The target is a plastocyanin-like domain-containing protein from Alphaproteobacteria, possibly a single domain of it, with this sequence: MVAANAVDLSLETSLSAAKPLGLRDADITIPLRLGGDMNQYVWSLNGSTWPNPDVLMIKAGQRVVIDMTNHSMMSHPMHLHGHAFQVVAINGQTLNGAVRDTVLVPPMGGVRIAFDADNQGRWALHCHNLFHMMSGMMTEVRYAGVV

The starting antibody Fv, numbered sequentially along each chain, is: VH: QVQLQQSDAELVKPGASVKISCKASGYTFISYGIHWAKQKPEQGLEWIGYIDPRDGKIKYNEKFKGKATLTADKSSSTAYMQLNSLTSEDSAVYFCKREFIDHWGQGTTLTVSS VL: DIQMTQSPASLSVSVGETVTITCRASENIIKWFAWYQQKQGKSPQLLVYAASYLGDGVPSRFSGSGSGTQYSLKINSLQSEDFGSYYCQHLKDDTGTFGGGTRLEIK

Predicted complex (target, then binder):
């Protein structure tokens, strides 16, 4: 039996956006710690699990940065609803990276994403692995003033 | 670019205390914990402890309980280690390092001499 | 505390040889594990994290492997810049004990 190779982010670091976000300082930087493990079937964001997440509050008009750090031994494809984001750092290396809605965060790794808060609402942010999402790895990005 | 900038070398007398700083930049300070390590000349690395700046959670190597005190200041993105009741055995280079995808500080040399 | 037993303590080898350094943990650390290289007078530098991921800018001649309690660092086709000290560290449960180190010297 051959063990799977480690996830390699060299391709992601080589990509650049065709239409990057404009240069702008972040109005808010939100830490998002990915946690849990395979043996417990409990997967968390910032120590909380759906349906009781640590909700990520933002305001319309903000440049939002989410700093995802993987405190687990599984890769997590993280998916944001309602927005396309630019990958702006991987493992501390600043990038003018791809614009997308899903990015893989490897074990013990970090990915920073940026987007503009231009789509008022309540939007899911979750691991795109169905079992991880159903085991609690889902939160909400919520605009102030939206119920 | 991630950087951990440590305070300058210290020359102190036995029995004194010293506080070594580790200023973080280039990343979100509360997203990662900080480890501290000791290294005497031509010796190996010895783990001192860990602090999580998000909630102040601390873990110590049992050997350093009472010797080292770890703190973190979110507003300045700086971790600190205080060493008490210094003796010549505390003379070493002290490093901070970021948890996981890690960056190391440049080291702070402590010399305890009468 | 989790003990890390690193071997060998020192190794004298020629450029071009293949080297393997090992660490054993006193309990299962589930790949919460890293390798570092340290040149004399410098801070350690990350080589491998999560047992098998190469650090940023680390040459592909370095590789990490292992699971459970047993972990290895392999250096293929050793270069003159590879001599120095190597340390393993576990990172389980927000603690981080180091192995005793391996001094790699050019023969």
């Amino acid at each position: 039996m051959v063990a799977a190779n480690a996830v390699d982010l060299s391709l992601e670091t080589s990509l650049s956006a065709a239409k990057p976000l404009g240069l702008r300082d972040a109005d808010i930087t939100i830490p998002l710690r990915l946690g849990g493990d395979m043996n417990q079937y409990v997967w968390s964001l910032n120590g909380s699990t759906w349906p009781n997440p640590d909700v990520l509050m933002i305001k319309a008009g903000q440049r939002v940065v989410i700093d995802m750090t993987n405190h687990s031994m599984m890769s997590h494809p993280m998916h944001l609803h309602g927005h396309a984001f630019q990958v702006v750092a991987i493992n501390g290396q600043t990038l003018n990276g791809a614009v997308r809605d899903t990015v893989l965060v490897p074990p013990m790794g970090g990915v920073r994403i940026a987007f503009d808060a231009d789509n008022q609402g309540r939007w899911a942010l979750h691991c795109h692995n169905l079992f991880h999402m159903m085991s609690g790895m889902m939160t909400e990005v919520r605009y102030a003033g939206v119920v | 670019q991630v950087q951990l900038q440590q305070s300058d070398a210290e020359l102190v007398k036995p029995g004194a205390s010293v506080k070594i700083s580790c200023k973080a930049s280039g990343y979100t300070f509360i997203s990662y914990g900080i480890h501290w390590a000791k290294q005497k000349p031509e010796q190996g690395l010895e783990w001192i402890g860990y602090i999580d700046p998000r909630d102040g959670k601390i873990k110590y190597n049992e050997k350093f309980k009472g010797k080292a005190t770890l703190t973190a200041d979110k507003s300045s993105s700086t971790a600190y280690m205080q060493l008490n009741s210094l003796t010549s055995e505390d003379s070493a280079v002290y490093f901070c390092k970021r948890e996981f995808i890690d960056h190391w500080g440049q080291g702070t040399t402590l010399t305890v001499s009468s | 505390d989790i003990q890390m037993t690193q071997s060998p303590a020192s190794l004298s080898v020629s450029v071009g040889e293949t080297v393997t350094i090992t660490c054993r943990a006193s309990e299962n650390i589930i790949k919460w594990f890293a390798w570092y290289q340290q040149k004399q007078g410098k801070s350690p530098q990350l080589l491998v994290y999560a047992a098998s991921y190469l650090g940023d800018g680390v040459p592909s001649r370095f590789s990490g492997s292992g699971s459970g309690t047993q972990y290895s660092l392999k250096i293929n086709s050793l270069q003159s810049e590879d001599f120095g000290s190597y340390y393993c560290q576990h990172l389980k449960d927000d603690t981080g004990t180091f192995g005793g180190g391996t001094r790699l010297e050019i023969k």

None of these binders has been made or tested, so all structures and binding effects are computed rather than measured.

Heavy-chain R54, in CDR-H2, hydrogen-bonds to target N46 and lies close to the positively charged target R33. If you were ordering the R54→W variant, would you expect it to bind better or worse than the starting design? Far better, by prediction, and it becomes the best design so far. The tryptophan packs against target P31, R33 and N46, and light-chain L91 gains contact with target M108. The edit probably helps twice, ending the repulsion between two arginines and laying a broad ring across the patch.

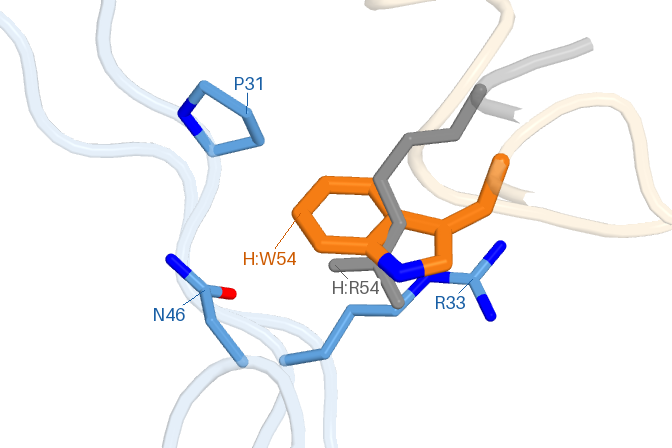
Heavy-chain R54→W beside target P31, R33 and N46, with the old side chain gray, the new one orange and target residues blue. In every panel, a dashed line is a polar contact in that particular model; the text goes by what most predictions agree on, which may be fewer bonds.

Light-chain G55, in CDR-L2, has no steady contact with the target. If you tried G55→L, what would you anticipate? Essentially no change in predicted binding, so the glycine stays. Neighboring light-chain Y53 picks up target P106, but the leucine itself finds no lasting partner. A hydrophobic side chain presumably offers little with nothing to bury against.

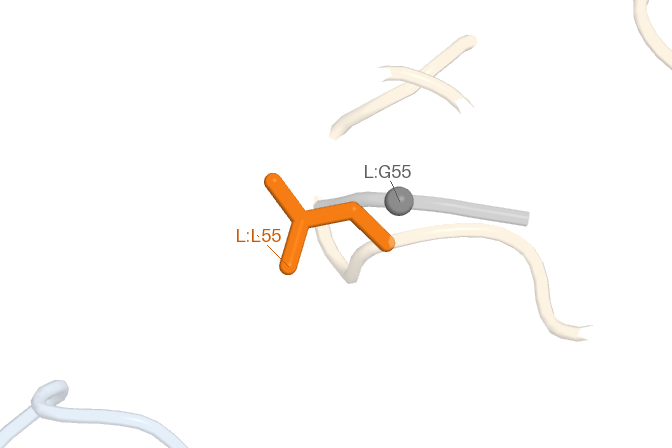
Light-chain G55→L, with no target residue near enough to draw.

Is binding gained or reduced with light-chain G55→H, a polar ring at that same noncontacting position? Neither, according to the prediction, and the edit is set aside. Histidine also fails to engage the target, while light-chain L91 loses target M108. With two such different side chains making so little difference, this position seems to lie outside the interface.

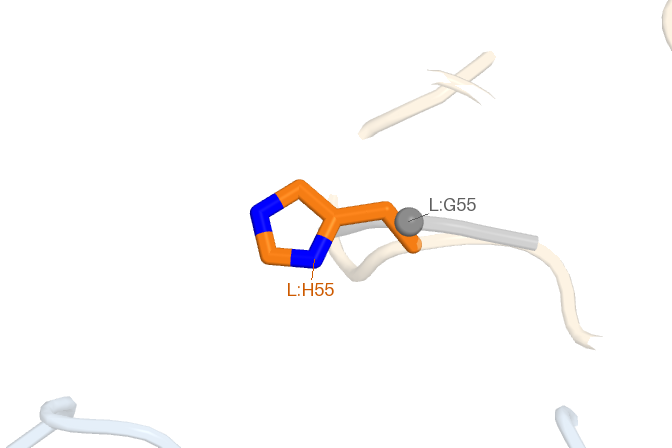
Light-chain G55→H, with no target residue within drawing range.

Heavy-chain T28, in CDR-H1, hydrogen-bonds to target D67. Would T28→Y bind better or worse than the best design so far? Far worse, the model predicts, so threonine remains. Tyrosine gives up the hydrogen bond and packs on target P31, which heavy-chain I30 no longer touches. The short threonine likely holds its hydroxyl at the right distance from the aspartate, whereas the long ring overshoots and displaces a neighbor.

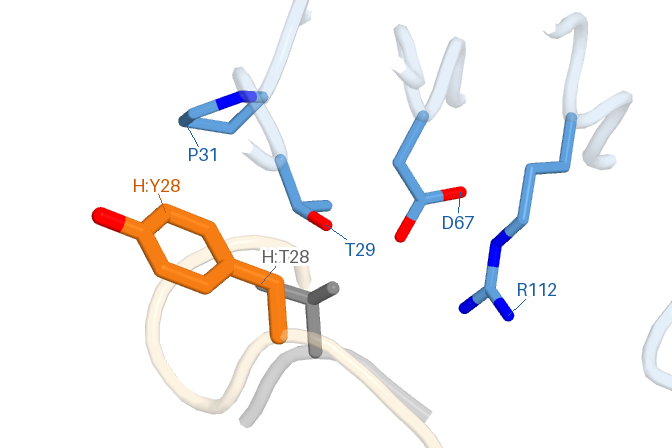
Heavy-chain T28→Y near target T29, P31, D67 and R112.

Heavy-chain S31, in the same loop, makes backbone hydrogen bonds with target R33 and H71. What would you anticipate from S31→G? A decline in predicted binding, and serine is kept. Glycine retains the bond to H71 but exchanges R33 for target T69, and light-chain Y53 gains target P106. Backbone bonds depend on loop shape, so glycine's flexibility may make the right shape costlier to hold.

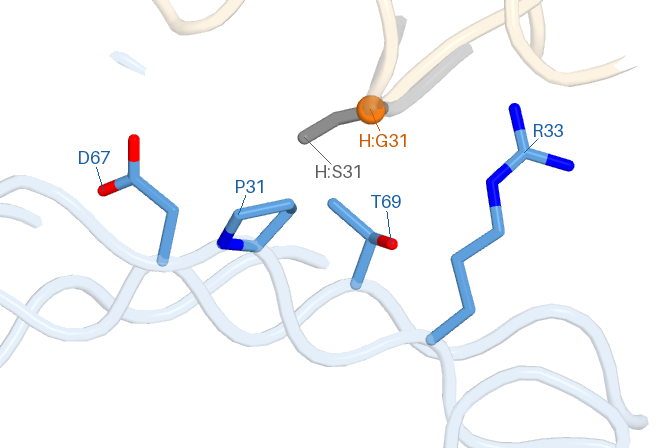
Heavy-chain S31→G near target P31, R33, D67 and T69.

Heavy-chain W54 covers target P31, R33 and N46, while light-chain W32, in CDR-L1, rests on target H71, S72, M73 and M108. Is binding gained or reduced with heavy-chain W54→L plus light-chain W32→Y? Predicted binding is greatly reduced, and both tryptophans stay. The model cannot place this variant on the target with confidence, so there are no new contacts to trust. Shrinking two broad side chains may remove too much packing surface, though we cannot divide the blame.

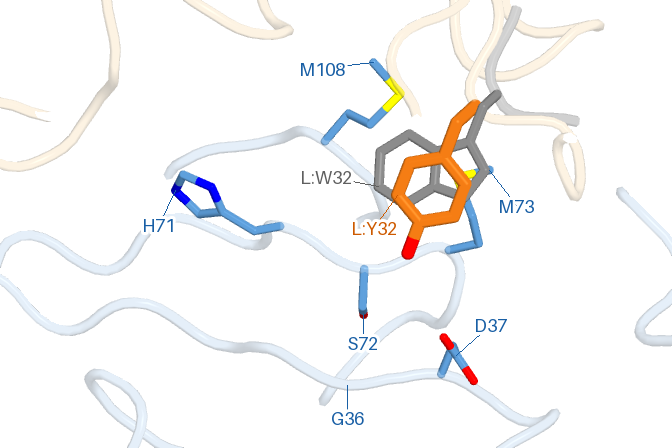
Light-chain W32→Y near target H71, S72, M73 and M108.

Heavy-chain F100, in CDR-H3, packs on target H71 and M108, and light-chain I30, in CDR-L1, only grazes target M73. Would a variant with heavy-chain F100→L and light-chain I30→F bind better or worse? It is predicted to bind about the same, and neither edit is kept. Leucine retains both partners, the new phenylalanine brushes target N39 and M73, and light-chain L91 loses target M108. Heavy-chain position 100 may need hydrophobic bulk more than a ring, although the two edits could be offsetting each other.

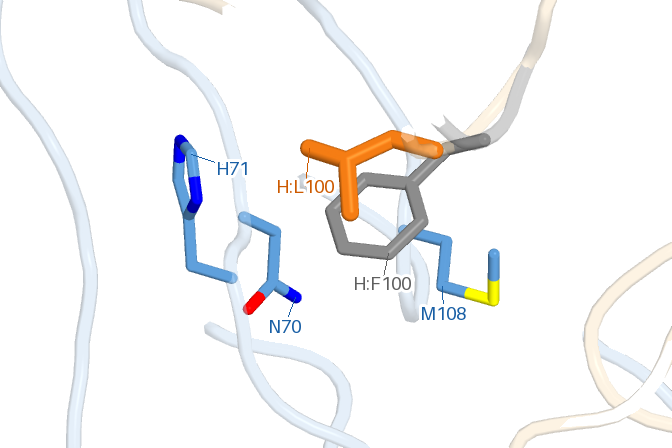
Heavy-chain F100→L beside target N70, H71 and M108.

Light-chain F33, also in CDR-L1, makes no lasting contact with the target. What would you expect from F33→Y, which adds only a hydroxyl? Weaker predicted binding, so phenylalanine stays. The tyrosine does not engage the target either, while heavy-chain V2 gains packing on target G92 and heavy-chain T28 a hydrogen bond to target R112. These contacts do not explain the decline. Perhaps the hydroxyl disturbs the antibody's own packing beneath the loop.

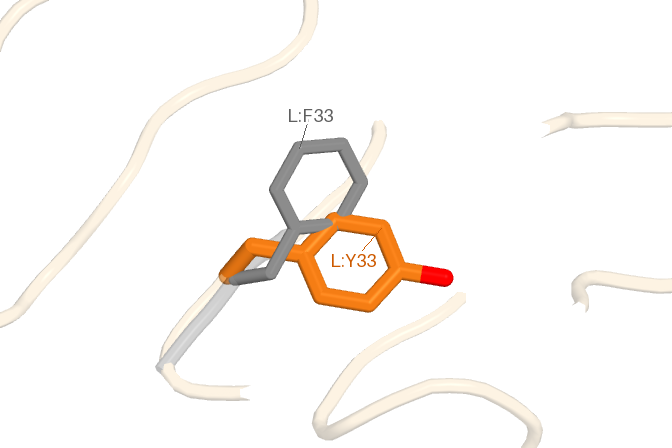
Light-chain F33→Y, with no target residue close enough to show.

Light-chain Y53, in CDR-L2, lies against target V7 and P107, and heavy-chain W54 still spans target P31, R33 and N46. Is binding gained or reduced with light-chain Y53→R plus heavy-chain W54→L? Sharply reduced, the prediction says, and both edits are dropped. The arginine keeps both partners and hydrogen-bonds to the backbone of V7, but the leucine reaches only R33. New contacts from heavy-chain T28 to target R112 and light-chain I30 to target M38 do not compensate. Both variants containing W54→L fare badly, which suggests the large ring matters beyond removing a charge, though neither isolates that edit.

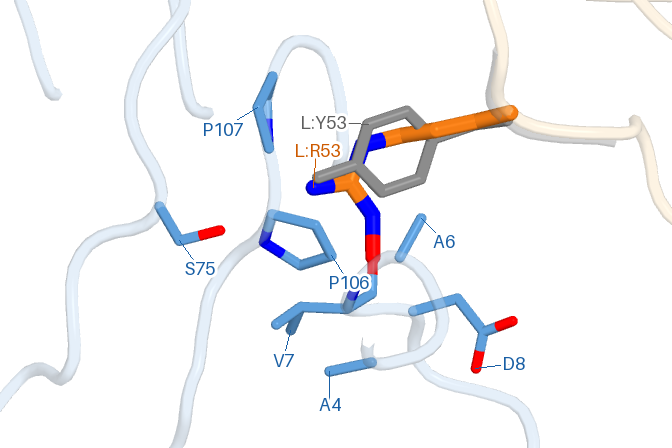
Light-chain Y53→R near target V7, P106 and P107.

Return to light-chain I30, which just skims target M73. Would I30→K bind better or worse than the best design so far? Better, by prediction, and the lysine is carried forward. It only brushes target N39 and M73, so the contacts offer little explanation. A flexible, charged side chain may simply suit this rim position, which is probably exposed to water.

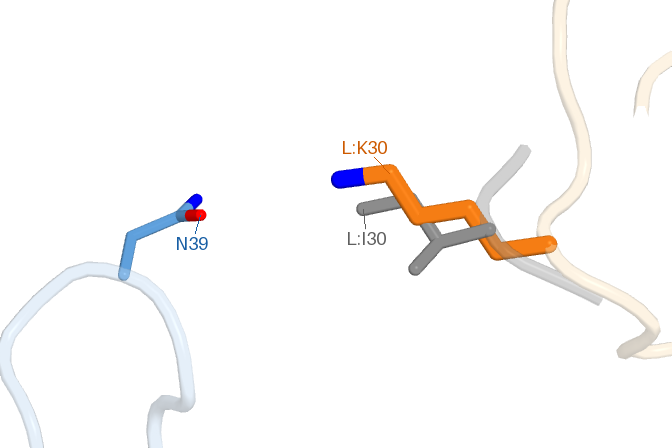
Light-chain I30→K near target N39.

Heavy-chain I30, in CDR-H1, packs on target P31 and makes a backbone hydrogen bond with target R33. If you tried I30→T, what would you anticipate? Little change in computed binding, so isoleucine remains. Threonine loses P31 but preserves the hydrogen bond, and light-chain A50 gains target M108. The backbone seems to matter more here than the side chain's reach.

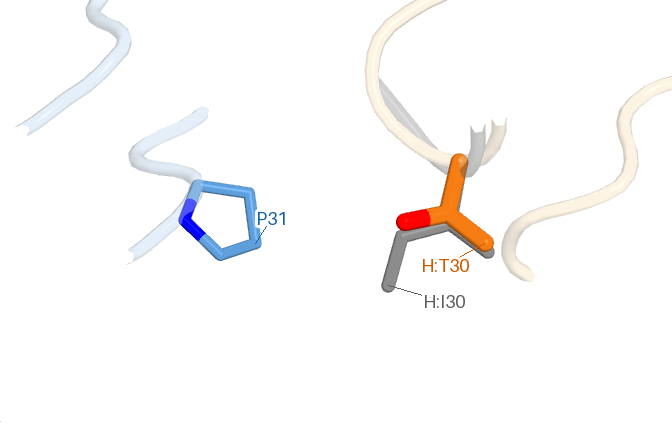
Heavy-chain I30→T beside target P31.

Heavy-chain Y32, in CDR-H1, packs on target T69, while light-chain K31, in CDR-L1, has only glancing contact with target M73. Is binding gained or reduced with heavy-chain Y32→L plus light-chain K31→G? The model predicts a gain, and both edits join the best design so far. Leucine keeps T69, and glycine skims target M73 and M108. Heavy-chain E99 gains a hydrogen bond to target H71, and light-chain A50 settles against target P107 and M108, although heavy-chain I101 loses M108. Smaller side chains may let the surfaces fit more closely, but neither edit can be credited alone.

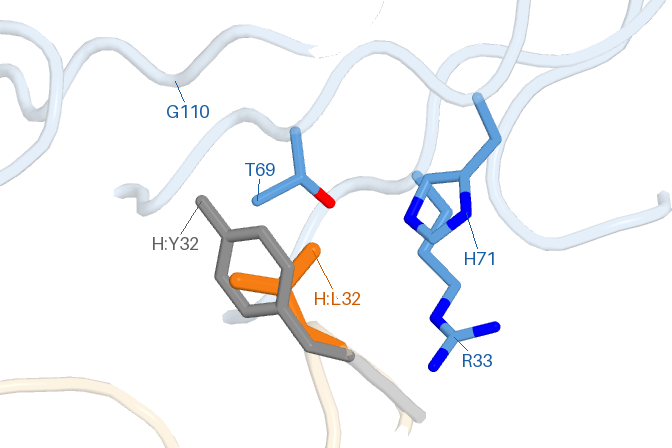
Heavy-chain Y32→L near target R33, T69, H71 and G110.

That new light-chain G31 sits at the fringe of target M73 and M108. Would G31→D bind better or worse? Neither, as predicted binding stays about level, and glycine is retained. Aspartate makes the same faint contacts. The position apparently tolerates a short acidic side chain, but these methionines offer it no charged partner.

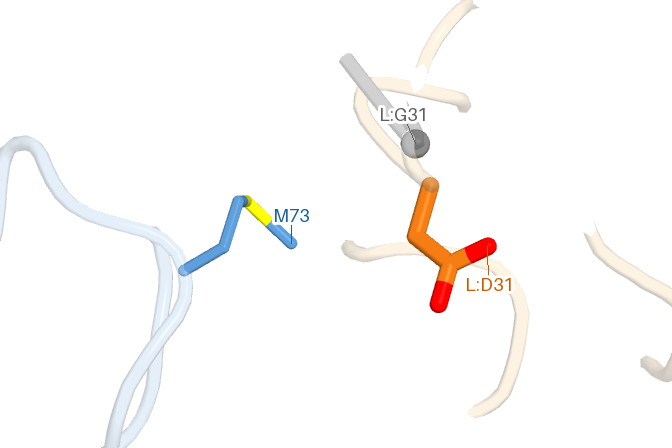
Light-chain G31→D near target M73.

Light-chain K30 lightly touches target N39 and M73, while light-chain W32 packs across target H71, S72, M73 and M108. What would you anticipate from K30→L together with W32→E? A steep decline in predicted binding, so neither is kept. The leucine grazes target M1 and M73, the glutamate packs only on M73, and light-chain Y53 gains a hydrogen bond to the backbone of target V7. Replacing a broad ring with a charge on a methionine-rich surface is the likelier cause, but losing the favorable lysine may contribute.

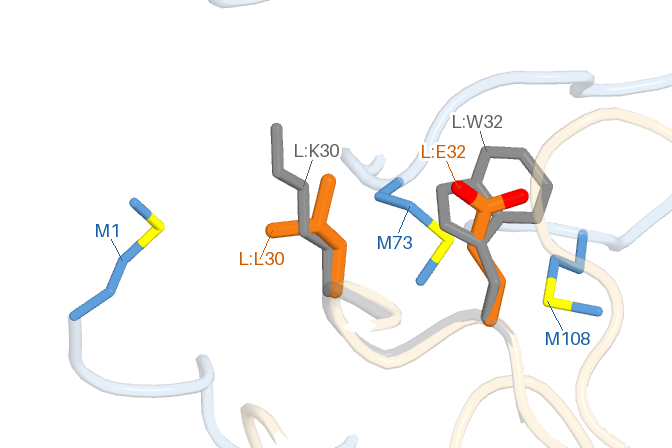
Light-chain W32→E and K30→L near target M1, M73 and M108, with the old binder laid onto the new pose.

The best design overall combines heavy-chain R54→W and Y32→L with light-chain I30→K and K31→G. It has a confidently modelled interface and is predicted to bind far better than the start. Its sequence is: VH: QVQLQQSDAELVKPGASVKISCKASGYTFISLGIHWAKQKPEQGLEWIGYIDPWDGKIKYNEKFKGKATLTADKSSSTAYMQLNSLTSEDSAVYFCKREFIDHWGQGTTLTVSS VL: DIQMTQSPASLSVSVGETVTITCRASENIKGWFAWYQQKQGKSPQLLVYAASYLGDGVPSRFSGSGSGTQYSLKINSLQSEDFGSYYCQHLKDDTGTFGGGTRLEIK

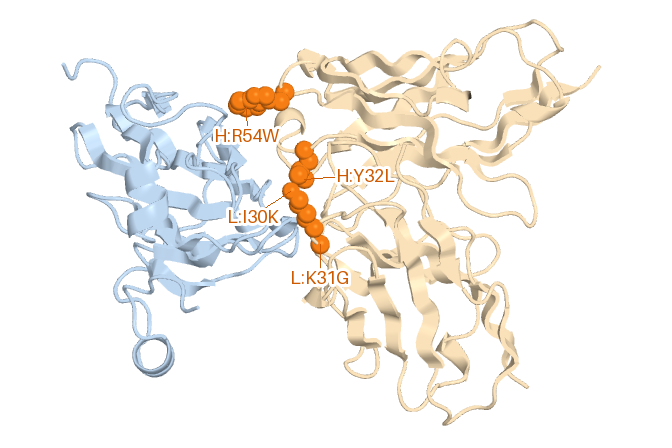
The final complex, with the target pale blue, the binder pale orange and side chains that differ from the start as orange spheres.

So what does this target want from a binder? Around target P31, R33 and N46, the predictions favor a broad aromatic ring at heavy-chain position 54, with heavy-chain D52 forming a salt bridge to R33. They favor a short hydrogen-bonding side chain at heavy-chain 28 for target D67, serine at heavy-chain 31 to support the backbone bonds, and, as part of a paired edit, leucine at heavy-chain 32 against target T69.

Around target H71, M73 and M108, they favor keeping light-chain W32 and a hydrophobic side chain at heavy-chain 100, with heavy-chain E99 hydrogen-bonding to H71. Heavy-chain I101 and light-chain Y49, A50, Y53 and L91 extend the modelled interface over target N91 and P106 through G109. At the rim, lysine suits light-chain 30, glycine or aspartate serves at light-chain 31, and light-chain 55 appears to offer little.

The predictions argue against a positive charge at heavy-chain 54, a bulky ring at heavy-chain 28, glycine at heavy-chain 31 and an added hydroxyl at light-chain 33. On the evidence of paired edits, they also discourage shrinking either interface tryptophan.